The target was the toxin CcdB from Rhodobacterales: MQKFDVFKIGADLYLVVQAQHLLDLNTVVLVPILPSDALPPLRPLTIDIQIEGDPYRIRAHMPLTVDAQLLRHLKPVHQLSPEEGQNVMDGLNTILWGL

The starting binder was a nanobody, numbered sequentially along its chain: QVQLQESGGGLVQAGGSLRLSCAVSGSGFIIKGRDWYRQAPGKQRELVASLSSGGRTVYADSVKGRFTITRDNAKNTVYLQMNSLKPEDTAVYYCHALITYRDDPNYLRQYWGQGTQVTVSS

Folding the sequences together gives this model.
Amino acid sequence: MQKFDVFKIGADLYLVVQAQHLLDLNTVVLVPILPSDALPPLRPLTIDIQIEGDPYRIRAHMPLTVDAQLLRHLKPVHQLSPEEGQNVMDGLNTILWGL
Amino acid sequence: QVQLQESGGGLVQAGGSLRLSCAVSGSGFIIKGRDWYRQAPGKQRELVASLSSGGRTVYADSVKGRFTITRDNAKNTVYLQMNSLKPEDTAVYYCHALITYRDDPNYLRQYWGQGTQVTVSS
């Protein structure tokens, strides 16, 4: 499991945003990913990406926590580029710090 | 505190049908998603069907067109209608739920049922 891995949990997608050196903890912080047509954008708090050519929207302002064991039996379905990852962190930092 | 109770498994002839049920009991929870998984002997557990809180469905390719996941929100129950059953569908079927509690809404939790055997004879 790596930072910016995308996991499918049931019908839904989630992005790992927890720091890489903290991924051995028992909990993992995620943000949800929805199809781009499911919700309107709220920039800079939402980030648009493509997964296998299909458009998705990351809701960086909606962090949630899961038990790490939920993810340890799953394979990631995608990983963000470094630029996409930075955009997500900027969105999350905007909600946390008001930057 | 949340518990999942499966029912409806059994022995059926190939080409037949079964309807599995999974009831979620407890208090103070919000269901975020419900799924059906199955595990055949010697194989890994696999997703069969998924239903999000928003009503989106996902099916494994091997069951598309034959299986249908539905819900009854008044009973907190999800169903798996299995039609045109094949011997390859023989497995233990597990109900799985994703849940938050109203007093801890940012912590997504998972719960599993104990499983129900489905056996399809040729």
């Amino acid at each position: 499991m790596q930072k910016f891995d995308v996991f499918k949990i049931g019908a839904d997608l989630y992005l790992v945003v927890q720091a890489q050196h903290l991924l051995d903890l028992n909990t993992v912080v995620l943000v949800p990913i929805l199809p781009s047509d499911a919700l309107p954008p709220l920039r800079p708090l939402t980030i648009d990406i493509q997964i296998e050519g299909d458009p998705y929207r990351i809701r960086a302002h909606m962090p949630l926590t899961v038990d790490a064991q939920l993810l340890r039996h799953l394979k990631p379905v995608h990983q963000l580029s470094p630029e996409e990852g930075q955009n997500v962190m900027d969105g999350l930092n905007t909600i946390l710090w008001g930057l | 505190q949340v518990q999942l109770q499966e029912s409806g498994g059994g022995l059926v002839q190939a080409g037949g049908s079964l309807r599995l049920s999974c009831a979620v009991s407890g208090s103070g929870f919000i269901i975020k998603g419900r799924d059906w998984y199955r595990q055949a002997p010697g194989k890994q557990r696999e997703l069969v069907a998924s239903l999000s809180s928003g009503g989106r469905t996902v099916y494994a390719d091997s069951v598309k067109g034959r299986f249908t996941i539905t819900r009854d929100n008044a009973k907190n129950t999800v169903y798996l209608q299995m039609n045109s059953l094949k011997p390859e569908d023989t497995a233990v079927y597990y109900c799985h739920a994703l849940i938050t509690y109203r007093d801890d809404p940012n912590y997504l939790r998972q719960y599993w049922g104990q499983g129900t055997q489905v056996t399809v004879s040729s």

Every structure and binding outcome here came from prediction, and nothing was measured.

The first candidate carried L98->S in the nanobody's CDR3, and predicted affinity fell. L98 had rested against the target's I9, whereas the serine variant could not be placed reliably on the target. A small polar side chain probably left that hydrophobic neighbor uncovered.

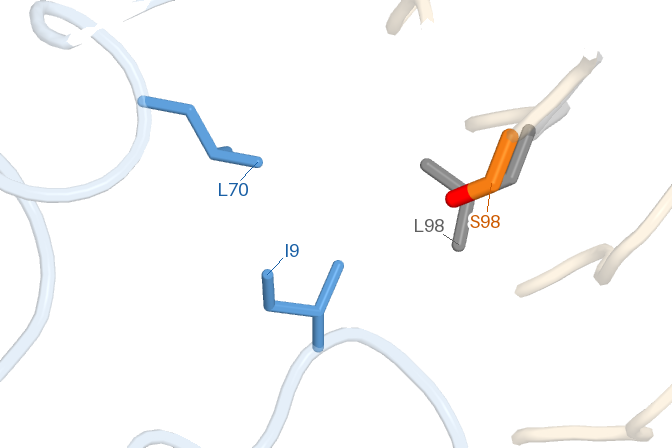
L98->S beside the target's I9 and L70, with the old side chain gray, the new one orange and target residues blue. In every panel, a dashed line is a polar contact in that particular model; the text counts only contacts that most of the models share.

Pairing V58->W in CDR2 with L108->T in CDR3 lowered predicted affinity. V58 had touched the target's A11, while L108 had lain against the target's V66 and formed a backbone hydrogen bond with its T65. The variant's binding mode was uncertain, and either the bulky tryptophan or the shorter, more polar threonine could have been responsible.

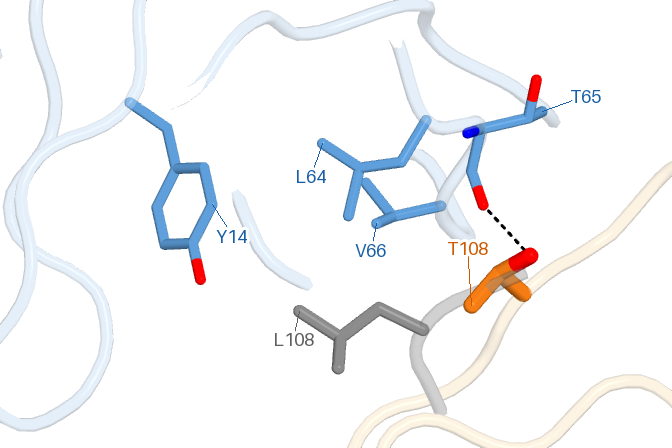
L108->T with the target's Y14, L64, T65 and V66.

With L108->I alone, predicted affinity dropped. No dependable pose emerged, although isoleucine is as hydrophobic as leucine. Like threonine, it branches at the beta carbon, which may have been awkward where the backbone paired with the target's T65.

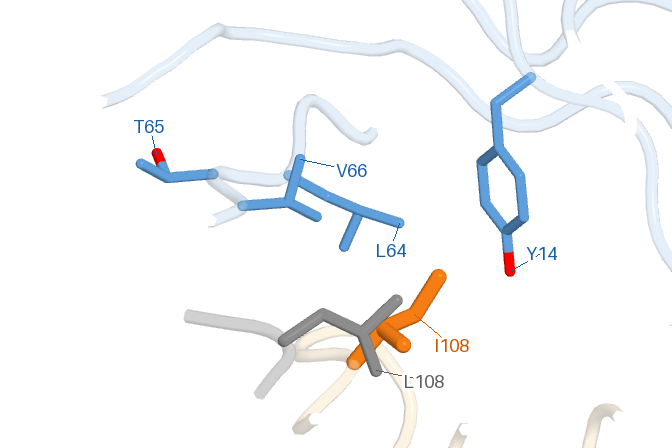
L108->I with the target's Y14, L64, T65 and V66.

The mutation L108->M raised predicted affinity, and this candidate became the incumbent. Methionine kept the backbone bond to the target's T65 and the contact with its V66, and also reached its Y14 and L64. The nanobody's Y107 gained a contact with the target's D67. A flexible, unbranched chain seemed to fit this hydrophobic patch better than the branched ones.

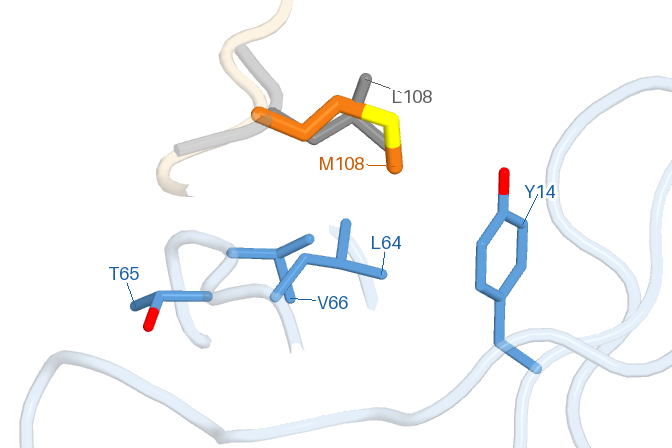
L108->M with the target's Y14, L64, T65 and V66.

When S50->I in CDR2 joined Y107->F in CDR3, predicted affinity fell sharply. S50 had sat against the target's G10 and A11, and Y107 had covered the target's T65, V66 and D67, hydrogen bonding to the last. The variant had no convincing placement. Both mutations removed a hydroxyl and isoleucine added bulk, but their effects could not be separated.

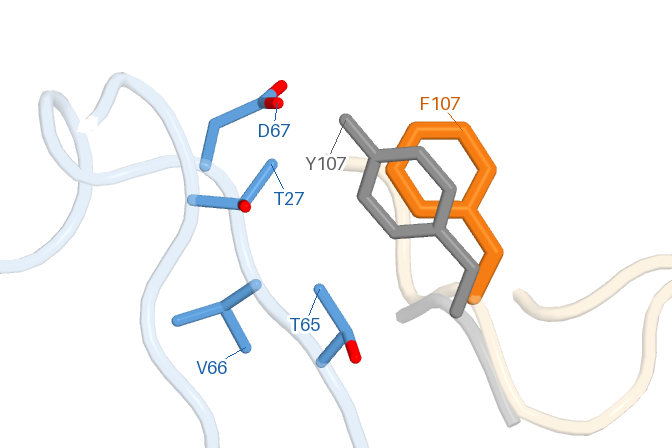
Y107->F laid onto the earlier design's pose, with the target's T27, T65, V66 and D67.

A large fall in predicted affinity followed L98->M. Leucine's contact with the target's I9 gave way to an unresolved binding mode, so contacts could not explain the loss. Hydrophobicity alone was apparently not enough here.

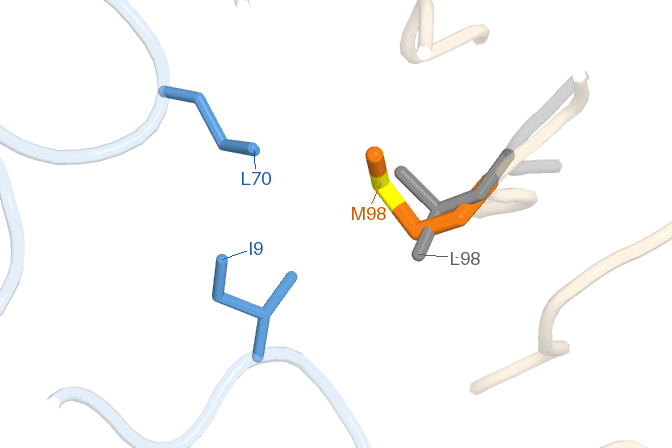
L98->M with the target's I9 and L70.

The next candidate carried L98->R, and predicted affinity rose, making it the incumbent. Arginine still lay against the target's I9, but added a hydrogen bond to that residue's backbone and a salt bridge with the target's D12. The nanobody's framework residue L47 also came to touch the target's G10. Arginine probably combined a nonpolar stem with a tip suited to the nearby acid and backbone, which neither serine nor methionine could offer.

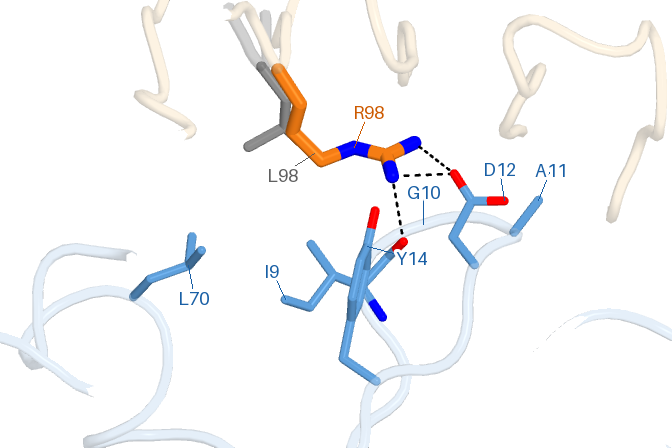
L98->R with the target's I9, G10, A11, D12, Y14 and L70.

Together, R98->G and Y107->R sent predicted affinity steeply down. The complex could not be modelled with confidence. Glycine removed the side chain that had engaged the target's I9 and D12, and arginine replaced the ring that had covered the target's T65 to D67. Either loss might have sufficed.

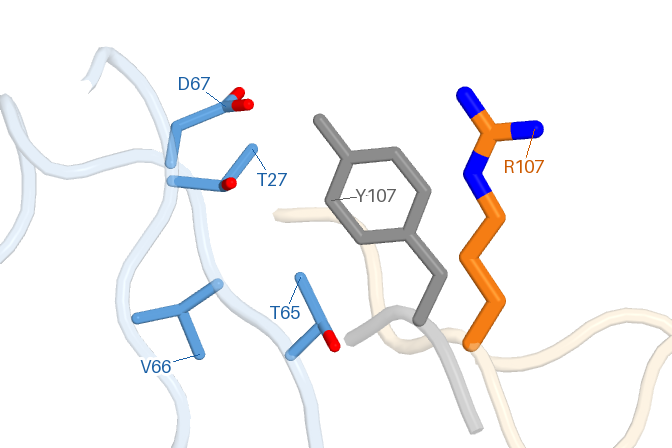
Y107->R laid onto the earlier design's pose, with the target's T27, T65, V66 and D67.

For R98->K with M108->Y, predicted affinity was far below the incumbent's. No trustworthy pose was found. Lysine kept the positive charge but lacked arginine's broad hydrogen-bonding tip for the target's I9 backbone and D12. Tyrosine brought a rigid ring where methionine had fitted against the target's Y14 and V66. Neither mutation could be blamed individually.

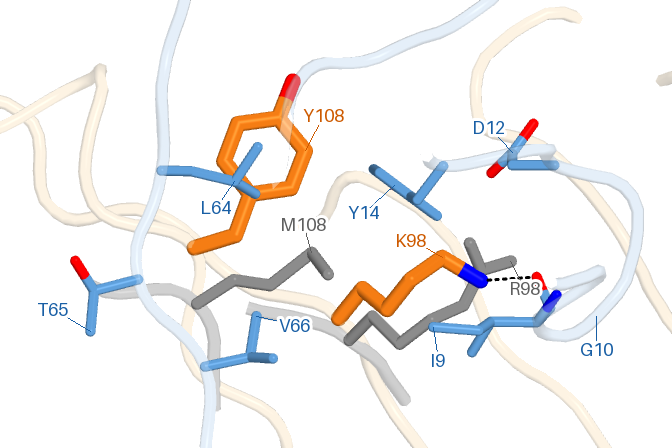
M108->Y and R98->K with the target's I9, G10, D12, Y14, L64, T65 and V66.

Combining R56->S in CDR2 with N106->R in CDR3 cut predicted affinity heavily. R56 had touched the target's P35 and hydrogen bonded to the backbone of its A11, while N106 had paired backbone to backbone with the target's T65. The variant's position on the target was unclear. Serine may have been too short, or the new arginine may have disturbed that pairing.

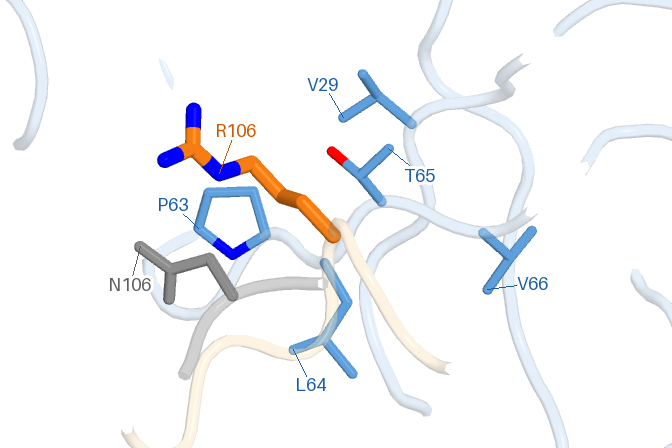
N106->R laid onto the earlier design's pose, with the target's V29, P63, L64, T65 and V66.

With S52->G in CDR2 and N106->H, predicted affinity climbed, and both mutations passed into the new incumbent. Histidine kept the backbone pairing with the target's T65 and added a hydrogen bond to the backbone of its P63. Glycine, like the serine before it, only grazed the target's A11 and D12, but the nanobody's S53 gained backbone and side-chain hydrogen bonds to D12. Glycine may have let the loop settle closer, though the credit belonged to the pair.

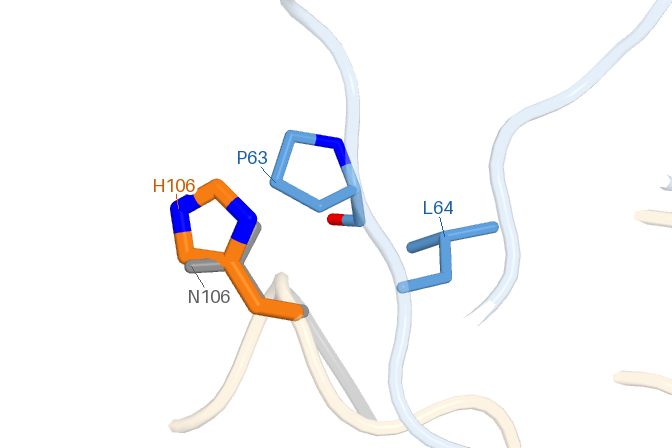
N106->H with the target's P63 and L64.

The CDR3 mutation P105->N left predicted affinity about level, and the incumbent stayed. Both residues merely brushed the target's L64, suggesting that this position contributed little to the interface.

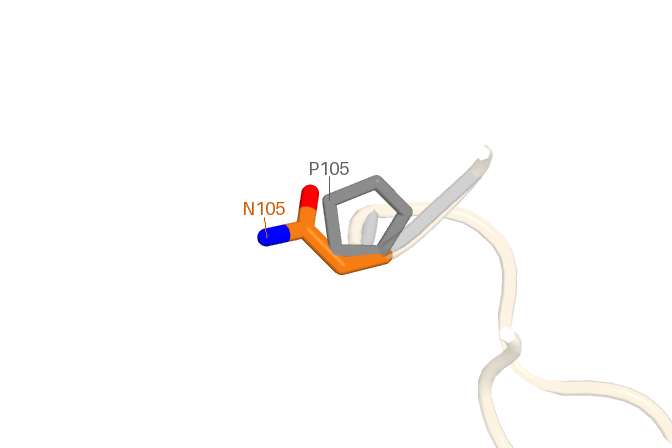
P105->N, with no target residue close enough to be drawn.

Predicted affinity held roughly steady after S53->H in CDR2, so it was not kept. Histidine preserved the backbone hydrogen bond to the target's D12 but traded serine's side-chain bond for contact with the target's L34. The loss and gain may have cancelled.

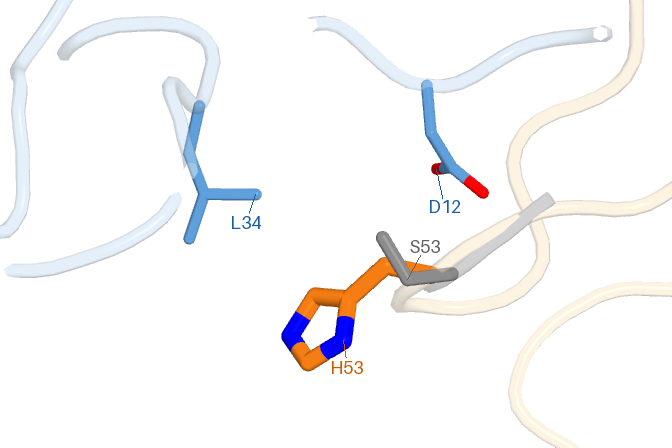
S53->H with the target's D12 and L34.

On introducing H96->W in CDR3, predicted affinity plunged. Histidine had scarcely reached the target's L70, whereas tryptophan pressed against both L70 and the target's I9. The nanobody's M108 also picked up the target's L64, but Y107 lost its hydrogen bond to the target's D67. The large ring may have shifted the loop, at a cost that the added contacts did not repay.

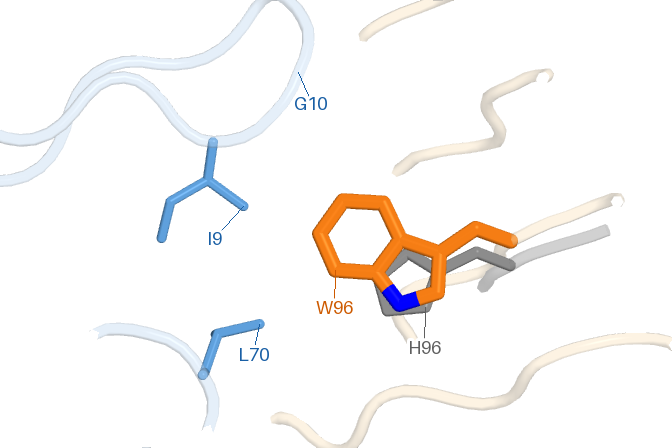
H96->W with the target's I9, G10 and L70.

The CDR1 mutation G33->V reduced predicted affinity. Either residue only skimmed the target's D12, but the surroundings rearranged. The nanobody's S50 lost its contacts with the target's G10 and A11, including a hydrogen bond to the A11 backbone. Meanwhile the nanobody's Y37 bonded to the G10 backbone, its L47 met A11, and its R98 bonded to the target's Y14. Valine plausibly nudged the target's loop into a less favorable seat.

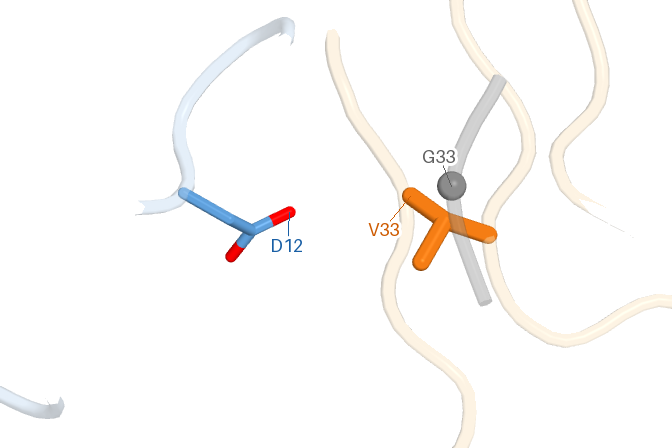
G33->V with the target's D12.

V58->D with T100->V in CDR3 brought little change in predicted affinity, and neither was carried forward. Aspartate kept the contact with the target's A11 and formed a salt bridge with its K8. Threonine had made no lasting contact, and valine only just reached the target's L64, which the nanobody's M108 now touched as well. The salt bridge may have barely repaid the cost of taking its charges out of water.

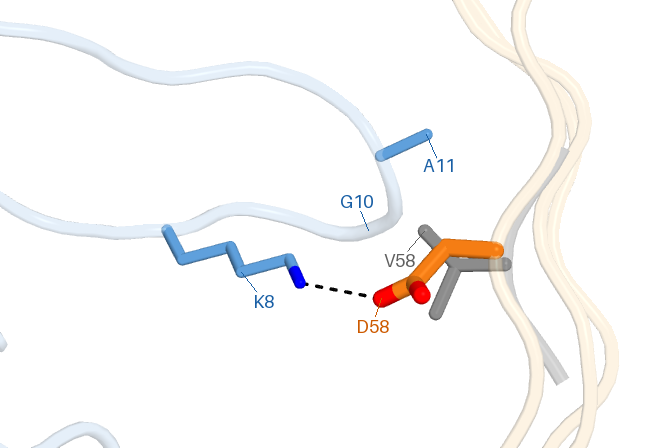
V58->D with the target's K8, G10 and A11.

The best design overall carried S52->G, L98->R, N106->H and M108 from the L108->M mutation. Its predicted affinity was far above that of the start, and its modelled interface was moderately confident: QVQLQESGGGLVQAGGSLRLSCAVSGSGFIIKGRDWYRQAPGKQRELVASLGSGGRTVYADSVKGRFTITRDNAKNTVYLQMNSLKPEDTAVYYCHARITYRDDPHYMRQYWGQGTQVTVSS

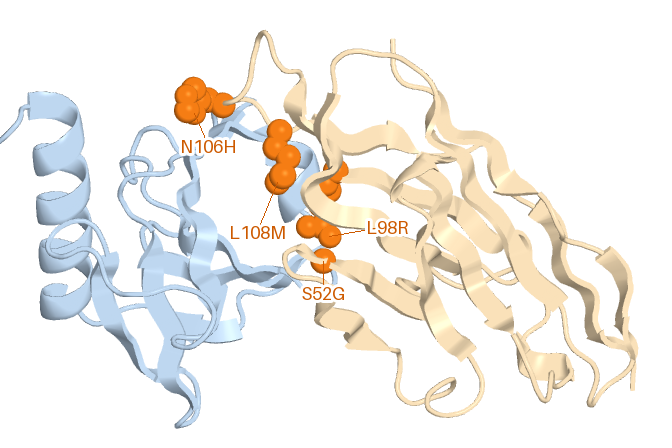
The whole final complex, with the target pale blue, the binder pale orange and the side chains that differ from the start as orange spheres.

Overall, the predictions favored a binder that held two parts of CcdB. At the target's I9 to D12 loop, they favored arginine at binder position 98, offering both nonpolar contact and a salt bridge. The binder's small S50 lay close against the target's G10 and A11, flanked by L47 and V58, while the backbone of binder position 53 bonded to the target's D12 with either serine or histidine present.

Along the target's P63 to D67 stretch, they favored backbone pairing with T65 from binder positions 106 and 108, and a flexible, hydrophobic methionine at 108. The binder's H106, selected together with G52, supplied a further hydrogen bond, and Y107 supplied a ring and a bond to the target's D67. The binder's R56 and Q110 added contacts with the target's P35 and L70.

The predictions disfavored beta branching at binder position 108, serine or methionine at 98, and added bulk at 33 or 96. Replacements of the binder's S50, R56 and Y107 lost only in pairs, so the case for keeping each was less certain. Extra contacts alone did not ensure higher predicted affinity, especially when existing hydrogen bonds were given up.